A protein surface that mixes charged side chains, hydrophobic patches and exposed backbone poses a chemical problem. A binder gains by covering the hydrophobic parts, but each polar group it strips of water needs a new partner. The surface in question belongs to an MmcQ/YjbR family DNA-binding protein from Oxalobacteraceae, and the binder is a nanobody of 124 residues.

Target sequence: MKIQQAKALCRSLPGATEDVKWESTLVFSVGGKMFAATDNGHHARRLSLKVDDDLFLGLTGRDGIIPAPYLARAKWIRIEDIQTVSDAELIDLIKRAHQLILHKLSKKLQREILGDAQA

Starting nanobody: EVQVVESGGGLVQPGGSLRLSCAASGFTLGSPTSVLAWYRQAPGNQHERVAIIFGSVYTYYRDSVKGRFTISRDNAKNTGYLQMNSLKSEDTAVYYCATGTNSYRYLRRSNFYWGQGTQVTVSS

Co-folded model of the target and the binder:
Amino acid sequence: MKIQQAKALCRSLPGATEDVKWESTLVFSVGGKMFAATDNGHHARRLSLKVDDDLFLGLTGRDGIIPAPYLARAKWIRIEDIQTVSDAELIDLIKRAHQLILHKLSKKLQREILGDAQA
Amino acid sequence: EVQVVESGGGLVQPGGSLRLSCAASGFTLGSPTSVLAWYRQAPGNQHERVAIIFGSVYTYYRDSVKGRFTISRDNAKNTGYLQMNSLKSEDTAVYYCATGTNSYRYLRRSNFYWGQGTQVTVSS
């Protein structure tokens, strides 16, 4: 998967927003909290993601996947070149990153993002 | 003009199954930003969301229907479905199909296209 396809997937997720932070980092957020980050540009290769706590050690043990700089304690990984990961796995990792952050939001905000507000 | 038409409702005994259909025209259900949802309303109750599918990405179910109901769609027919198994008397309601586009920050039900509903009655 190329970076523009991964960015398009991030944009399509419920309540996803994007912003450029730290001059050159494109950040995807839900409810104001980051779930994915990459270099701002069409030729970026790397992607940082929130992952499940119990998957962090296994993922960062793989060639080309490291603990994300400044985010390792929060159990973020960085994939140095997303084309080295199968499309199916990358899609699952992106979806899961979004889901992990979404479920940390207040129940009210989760309902607003998912359109499940009380009628 | 966008139209949404539900079908497949009826009378069924407890433990039975029904498959509801949601035919859409003027709107593409298979778009990555499309949202398809099923709502229901029993007499004297508020509308409640039963299931939702966000593009090709997520499905969410009301807790009371998890494991019994499955939302899906057939992009070639531009039709959504709700497979309802192990039906209970509590599932008796008018079922509404709703479709729209995933909004930038949050999803607003006021922006959905709604069908007129199909009656489901679970009774012995």

Every structure and binding outcome here comes from computation, not from experiment. Residues are numbered sequentially along each chain, without an antibody numbering scheme. All swaps are in the binder, whose variable loops are CDR1, CDR2 and CDR3. The starting nanobody has no reliable predicted placement on the target, and it serves as the best design so far until a variant beats it.

## Variant 1: Y58L and L107V

Here Y58L and L107V are examined, and predicted binding is diminished. An aromatic ring in CDR2 gives way to leucine, and a hydrophobic side chain in CDR3 shortens. Neither the start nor the variant settles into a dependable pose, so contacts cannot explain the loss.

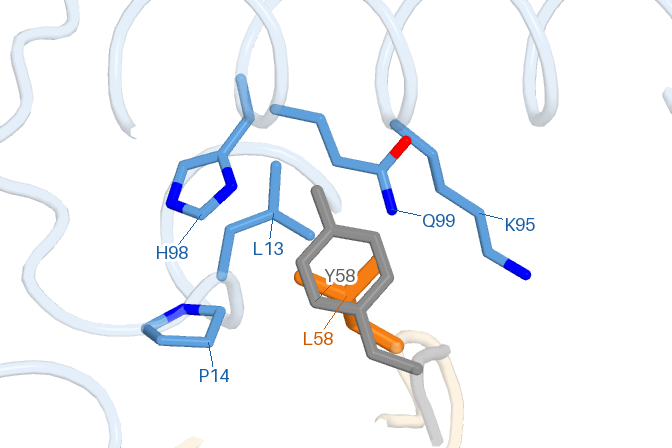
Y58L is shown with the old side chain in gray, the new one in orange, and target L13, P14, K95, H98 and Q99 in blue. Here and below, any dashes link polar atoms that lie close in one sampled model; the description keeps to bonds found in a majority of the models.

## Variant 2: Y60D and N102S

Carrying Y60D and N102S, the modelled complex appears less stable than the start. CDR2 trades a ring for a negative charge, while CDR3 takes a smaller polar residue. The binder's position remains uncertain, and neither swap is kept.

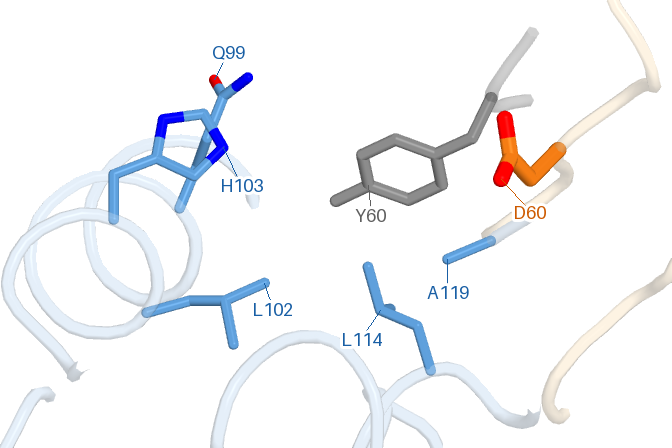
Y60D is shown with target Q99, L102, H103, L114 and A119.

## Variant 3: Y58H and R105Q

Following Y58H and R105Q, the nanobody is predicted to bind more weakly. Histidine offers CDR2 a smaller, more polar ring, and glutamine removes a positive charge from CDR3. No target partner can be assigned to either.

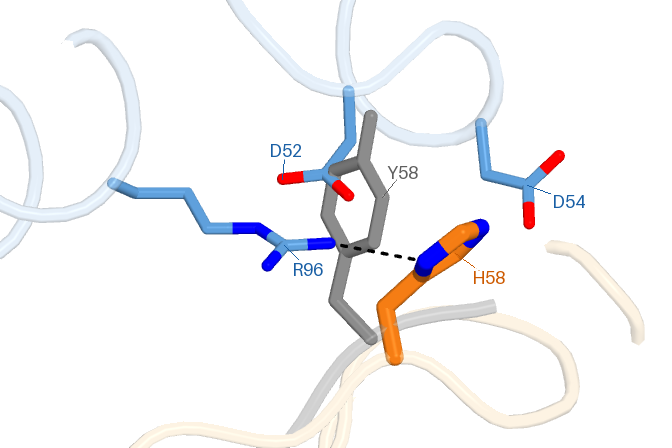
Y58H appears with target D52, D54 and R96, the old binder overlaid on the new pose.

## Variant 4: V57Q and N102I

For the variant with V57Q and N102I, binding is expected to deteriorate. These swaps run in opposite directions, making CDR2 more polar and CDR3 more hydrophobic, and the combination yields no well-defined interface.

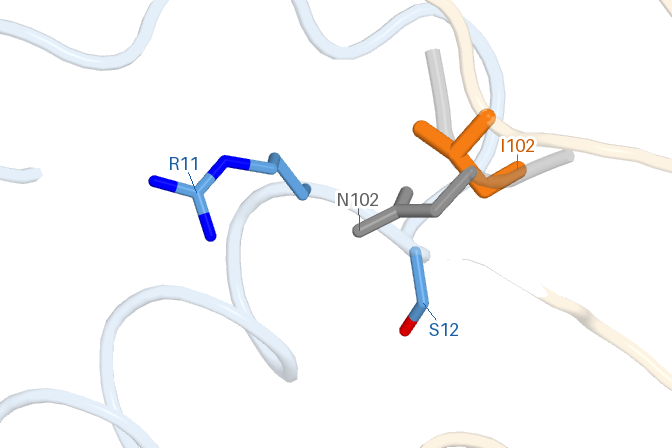
N102I appears with target R11 and S12, the old binder superposed on the new pose.

## Variant 5: P32L and R105L

Here P32L and R105L are examined, and they diminish computed binding. The leucines add hydrophobic surface to CDR1 and CDR3. Such surface generally pays only when buried against a matching patch, and the model finds no convincing fit.

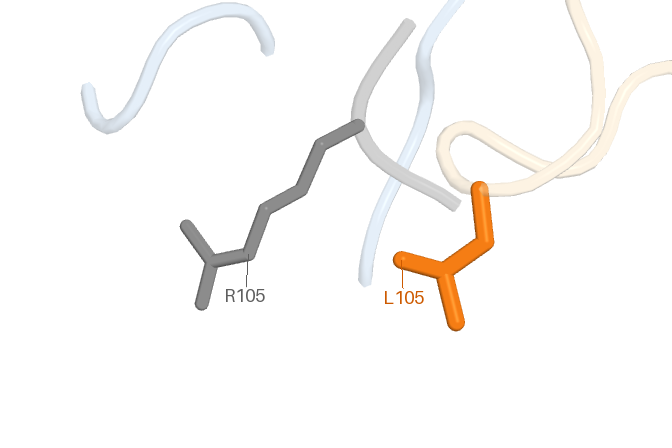
R105L is shown with the old binder laid onto the new pose and no target residue near enough to draw.

## Variant 6: N102L and L107F

With N102L and L107F, the predicted complex appears less stable than the start. CDR3 becomes bulkier and more hydrophobic, but its placement is too uncertain to reveal a cause.

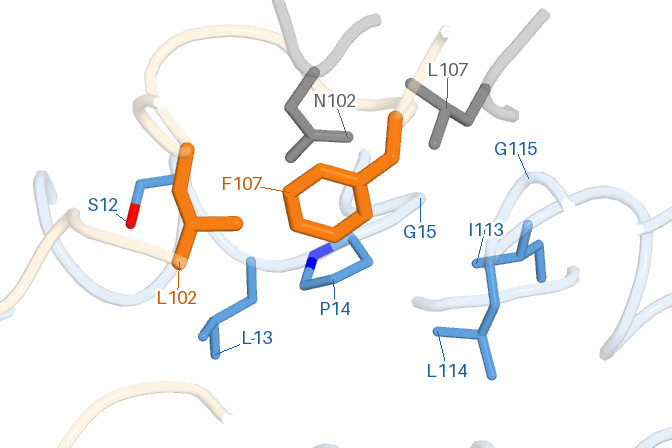
N102L and L107F are shown with target S12 to G15 and I113 to G115.

## Variant 7: Y104H and L107D

Following Y104H and L107D, the nanobody is expected to bind more weakly. This time CDR3 becomes more polar and gains an acid. The pose is again unresolved, so the reason stays open.

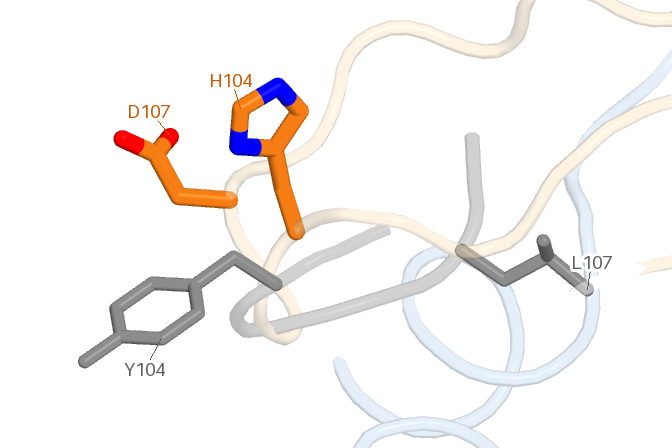
Y104H and L107D are shown with the old binder overlaid on the new pose and no target residue within drawing range.

## Variant 8: F54V and Y104F

For the variant with F54V and Y104F, predicted binding deteriorates. CDR2 loses an aromatic ring and CDR3 a hydroxyl group. There are no trustworthy contacts to compare, and the starting nanobody remains the best design so far.

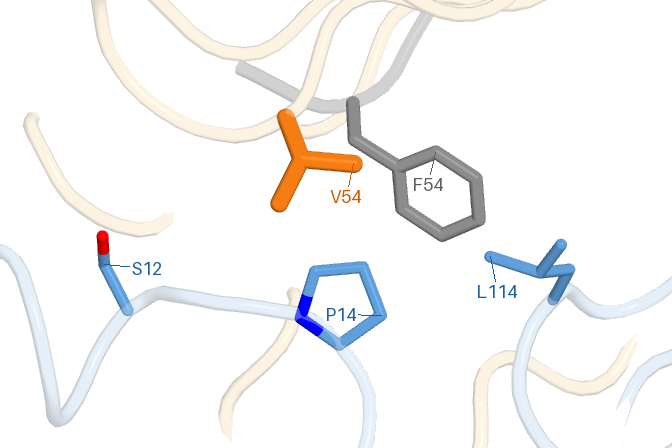
F54V is shown with target S12, P14 and L114.

## Variant 9: T33R and Y60H

Here T33R and Y60H are examined. Predicted binding is greatly enhanced, and the nanobody now adopts a well-defined pose.

From CDR1, R33 forms a salt bridge with target E18 and hydrogen bonds to the backbone of target R11 and A16. Arginine suits such a spot because its long side chain ends in a flat, positive group that can serve an acid and backbone carbonyls at once. It also rests against target R11, a like charge whose repulsion the favorable contacts presumably offset.

In CDR2, H60 only grazes target D116. The contacts suggest that R33 is the larger contributor, but the swaps arrive together and their effects cannot be separated. Both are carried forward.

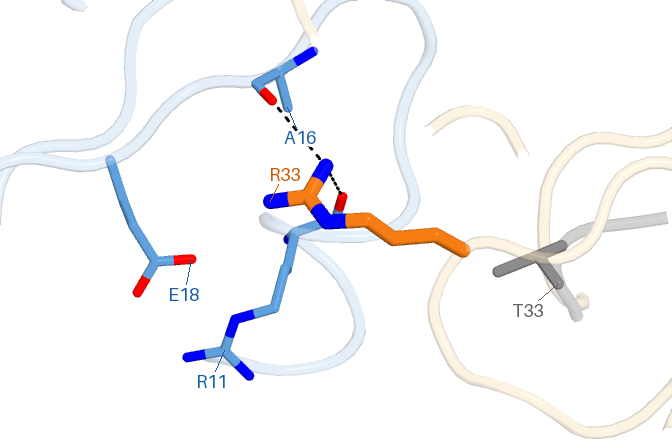
T33R is shown with target R11, A16 and E18.

## Variant 10: R33T and L36M

Carrying R33T and L36M, the modelled complex appears less stable than the best design so far. Threonine merely brushes target R11, giving up the backbone hydrogen bonds and the salt bridge to target E18. Binder position 36, also in CDR1, makes no lasting contact as either residue.

Binder N102 gains a hydrogen bond to the backbone of target G15, apparently too little to compensate. The pose stays defined, however, so arginine is not the only thing holding it. Neither swap is kept.

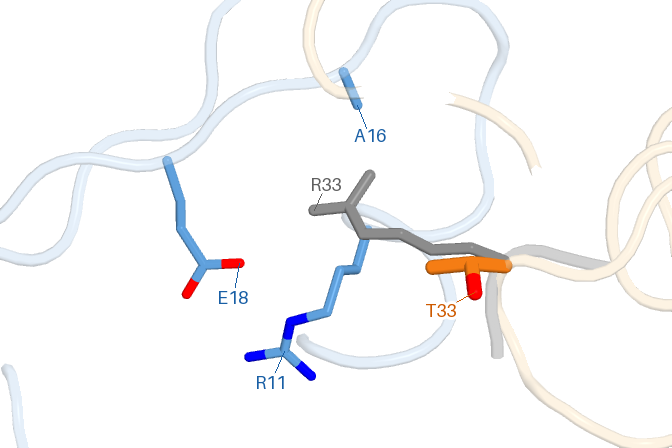
R33T is shown with target R11, A16 and E18.

## Variant 11: T28D and P32D

Following T28D and P32D, the nanobody is predicted to bind more strongly. Both swaps put acids into CDR1. Where P32 only skims target S12, D32 lies against target A8 and R11 and forms a salt bridge with the latter. Binder position 28 has no sustained contact before or after.

Aspartate at 32 plausibly helps both by pairing with target R11 and by easing that residue's repulsion of binder R33. A longer-range contribution from D28 cannot be excluded. Both swaps join the best design so far.

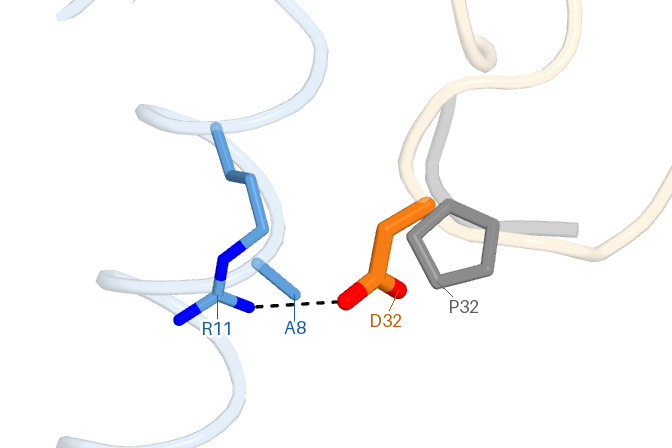
P32D is shown with target A8 and R11.

## Variant 12: R33Y and Y104N

For the variant with R33Y and Y104N, binding is expected to deteriorate. Tyrosine still leans on target R11, but it makes neither the backbone hydrogen bonds nor the salt bridge to target E18, which suggests that bulk cannot replace arginine's chemistry.

In CDR3, N104 loses the tyrosine's faint contact with target G15. Farther away, binder framework residue R49 loses its salt bridge with target D116, so the cost may be spread across the interface. The variant is set aside.

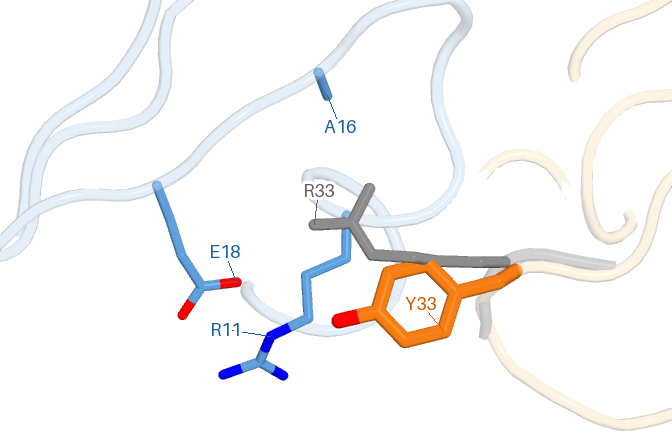
R33Y is shown with target R11, A16 and E18.

## Variant 13: S56P and Y104G

Here S56P and Y104G are examined, and computed binding is enhanced. In CDR2, S56 has no persistent contact, whereas P56 lightly touches target L9 and S12. In CDR3, a glancing contact with target G15 becomes an equally light one with G15 and A16.

These small changes do not explain the gain. Proline restricts a backbone and glycine frees it, so the loops may settle more comfortably, but that is an inference. Both swaps are carried forward.

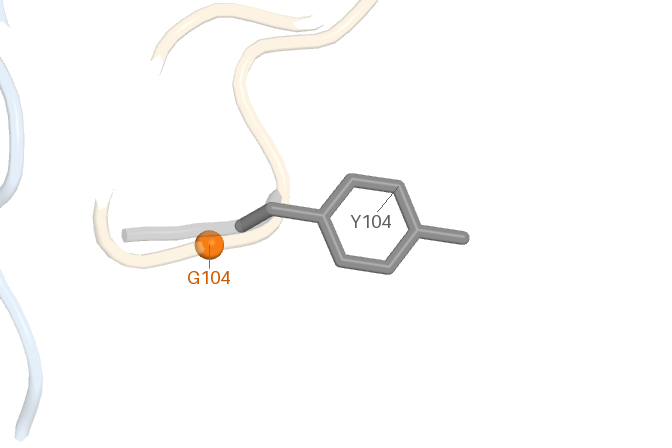
Y104G is shown with no target residue close enough to draw.

## Variant 14: D32P and R33T

With D32P and R33T, the predicted complex appears less stable than the best design so far. Both CDR1 positions return to their starting residues. P32 still sits against target A8 and T33 against target R11, but the salt bridges to target R11 and E18 disappear, along with arginine's hydrogen bonds.

Binder N102 picks up a hydrogen bond to the backbone of target S12. Even so, covering this patch without pairing its charges seems a poor trade, and the binder keeps D32 and R33.

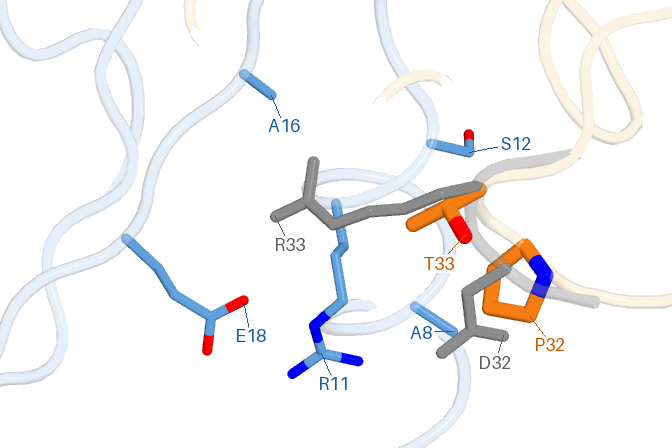
D32P and R33T are shown with target A8, R11, S12, A16 and E18.

## Variant 15: R33I and S103G

Following R33I and S103G, the nanobody is expected to bind more weakly. Isoleucine keeps contact with target R11, but its hydrocarbon side chain can neither donate hydrogen bonds nor pair with target E18. Position 103 in CDR3 has no steady partner either way.

A hydrogen bond appears between binder N102 and the backbone of target G15, but the lost polar contacts probably outweigh it. The swaps are dropped.

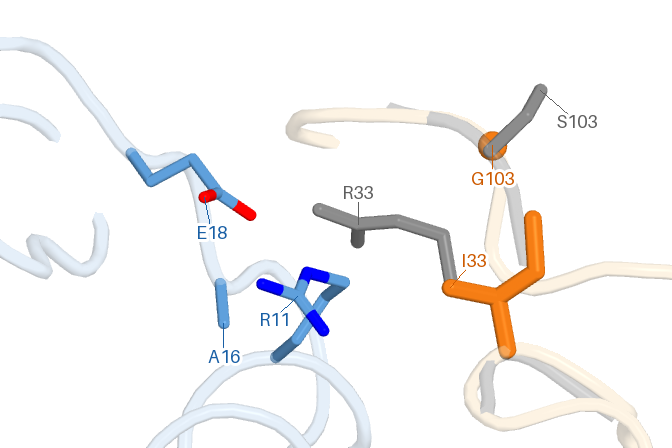
R33I and S103G are shown with target R11, A16 and E18.

## Variant 16: R33L and G104F

For the variant with R33L and G104F, predicted binding deteriorates sharply. Leucine retains only the packing against target R11, and binder D32, though unchanged, loses its salt bridge to that residue. In CDR3, F104 scarcely reaches target G15, while Y106 gains contact with target I113.

The wider loss of charge pairing may contribute, but variant 14 loses those salt bridges at less cost. Leucine's shape or the ring at binder position 104 may therefore add a penalty. Neither swap is kept.

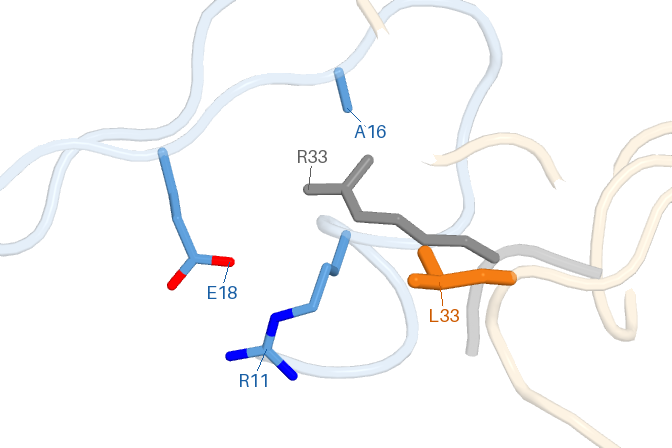
R33L is shown with target R11, A16 and E18.

## Variant 17: R33S and H60D

Here R33S and H60D are examined, and modelled binding is diminished. Serine, presumably too short, holds none of arginine's contacts. In CDR2, H60 lightly touches target L114 and D116, whereas D60 grazes only L114, perhaps because the acids repel each other. The best design so far stands.

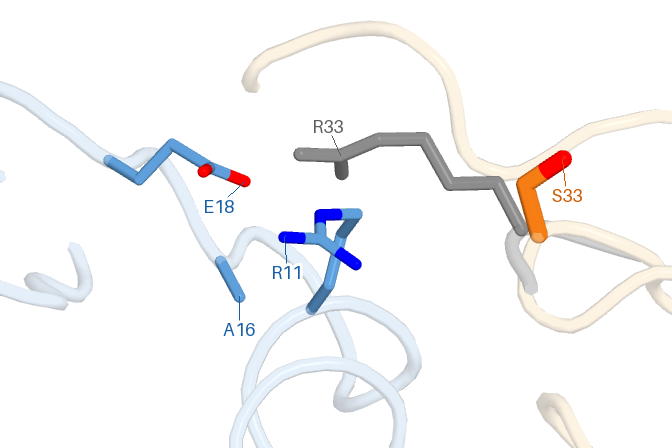
R33S is shown with target R11, A16 and E18.

## Variant 18: R33D and H60Y

Carrying R33D and H60Y, the modelled complex appears far less stable than the best design so far, and it no longer has a reliable pose. In the old pose, aspartate would put a negative charge where arginine pairs with target E18.

The restored tyrosine may matter too, since no design with Y60 achieves a dependable placement. Without new contacts to inspect, the loss cannot be divided between the swaps, and both are discarded.

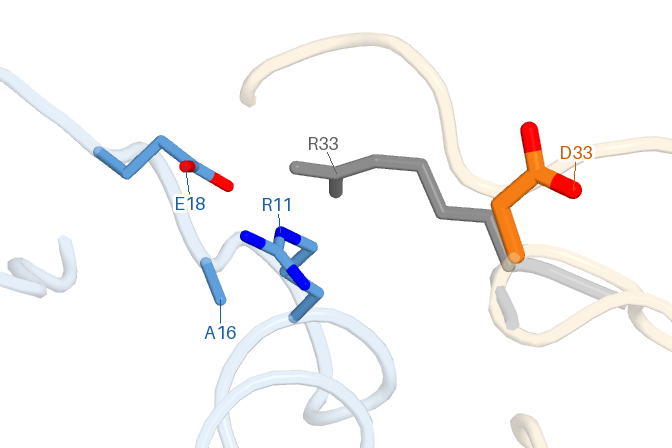
R33D is shown with target R11, A16 and E18.

## What the target wants from a binder

The best design overall is variant 13, which carries T28D, P32D, T33R, S56P, Y60H and Y104G. Its interface is confidently modelled, and its predicted binding is far better than that of the start.

Final sequence: EVQVVESGGGLVQPGGSLRLSCAASGFDLGSDRSVLAWYRQAPGNQHERVAIIFGPVYTHYRDSVKGRFTISRDNAKNTGYLQMNSLKSEDTAVYYCATGTNSGRYLRRSNFYWGQGTQVTVSS

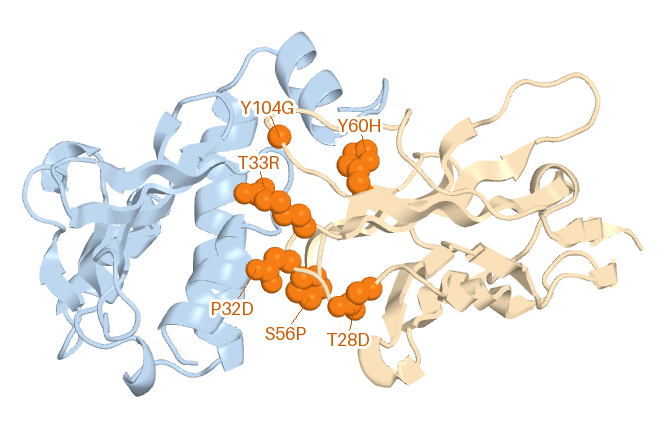
The whole final complex shows the target in pale blue, the binder in pale orange, and side chains that differ from the start as orange spheres.

The predictions favor neighboring opposite charges in CDR1: aspartate at 32 for target R11, and arginine at 33 for target E18 and the nearby backbone. Every variant that replaces this arginine fares worse, although each also carries another swap.

The favored design also keeps hydrophobic side chains in CDR2. Binder F54 and Y58 cover target P14 and L114, with Y58 reaching target L13 as well. Binder V57 rests against target L9, I91 and K95, and its backbone hydrogen bonds to that lysine.

Near the target's C terminus, binder Y106 lies against target E112, while binder L107 makes a backbone-to-backbone hydrogen bond with that residue and contacts target L114 and G115. Binder R49 and R109 donate hydrogen bonds to the backbone of this stretch, and R49 pairs with target D116. The case for these inherited residues rests mainly on their modelled contacts, since none is tested alone.

The predictions also favor retaining binder D28, P56, H60 and G104, whose individual roles remain unclear. They argue most consistently against small, hydrophobic, aromatic or acidic residues at binder position 33, where touching the target appears to be no substitute for matching its charge and hydrogen bonds.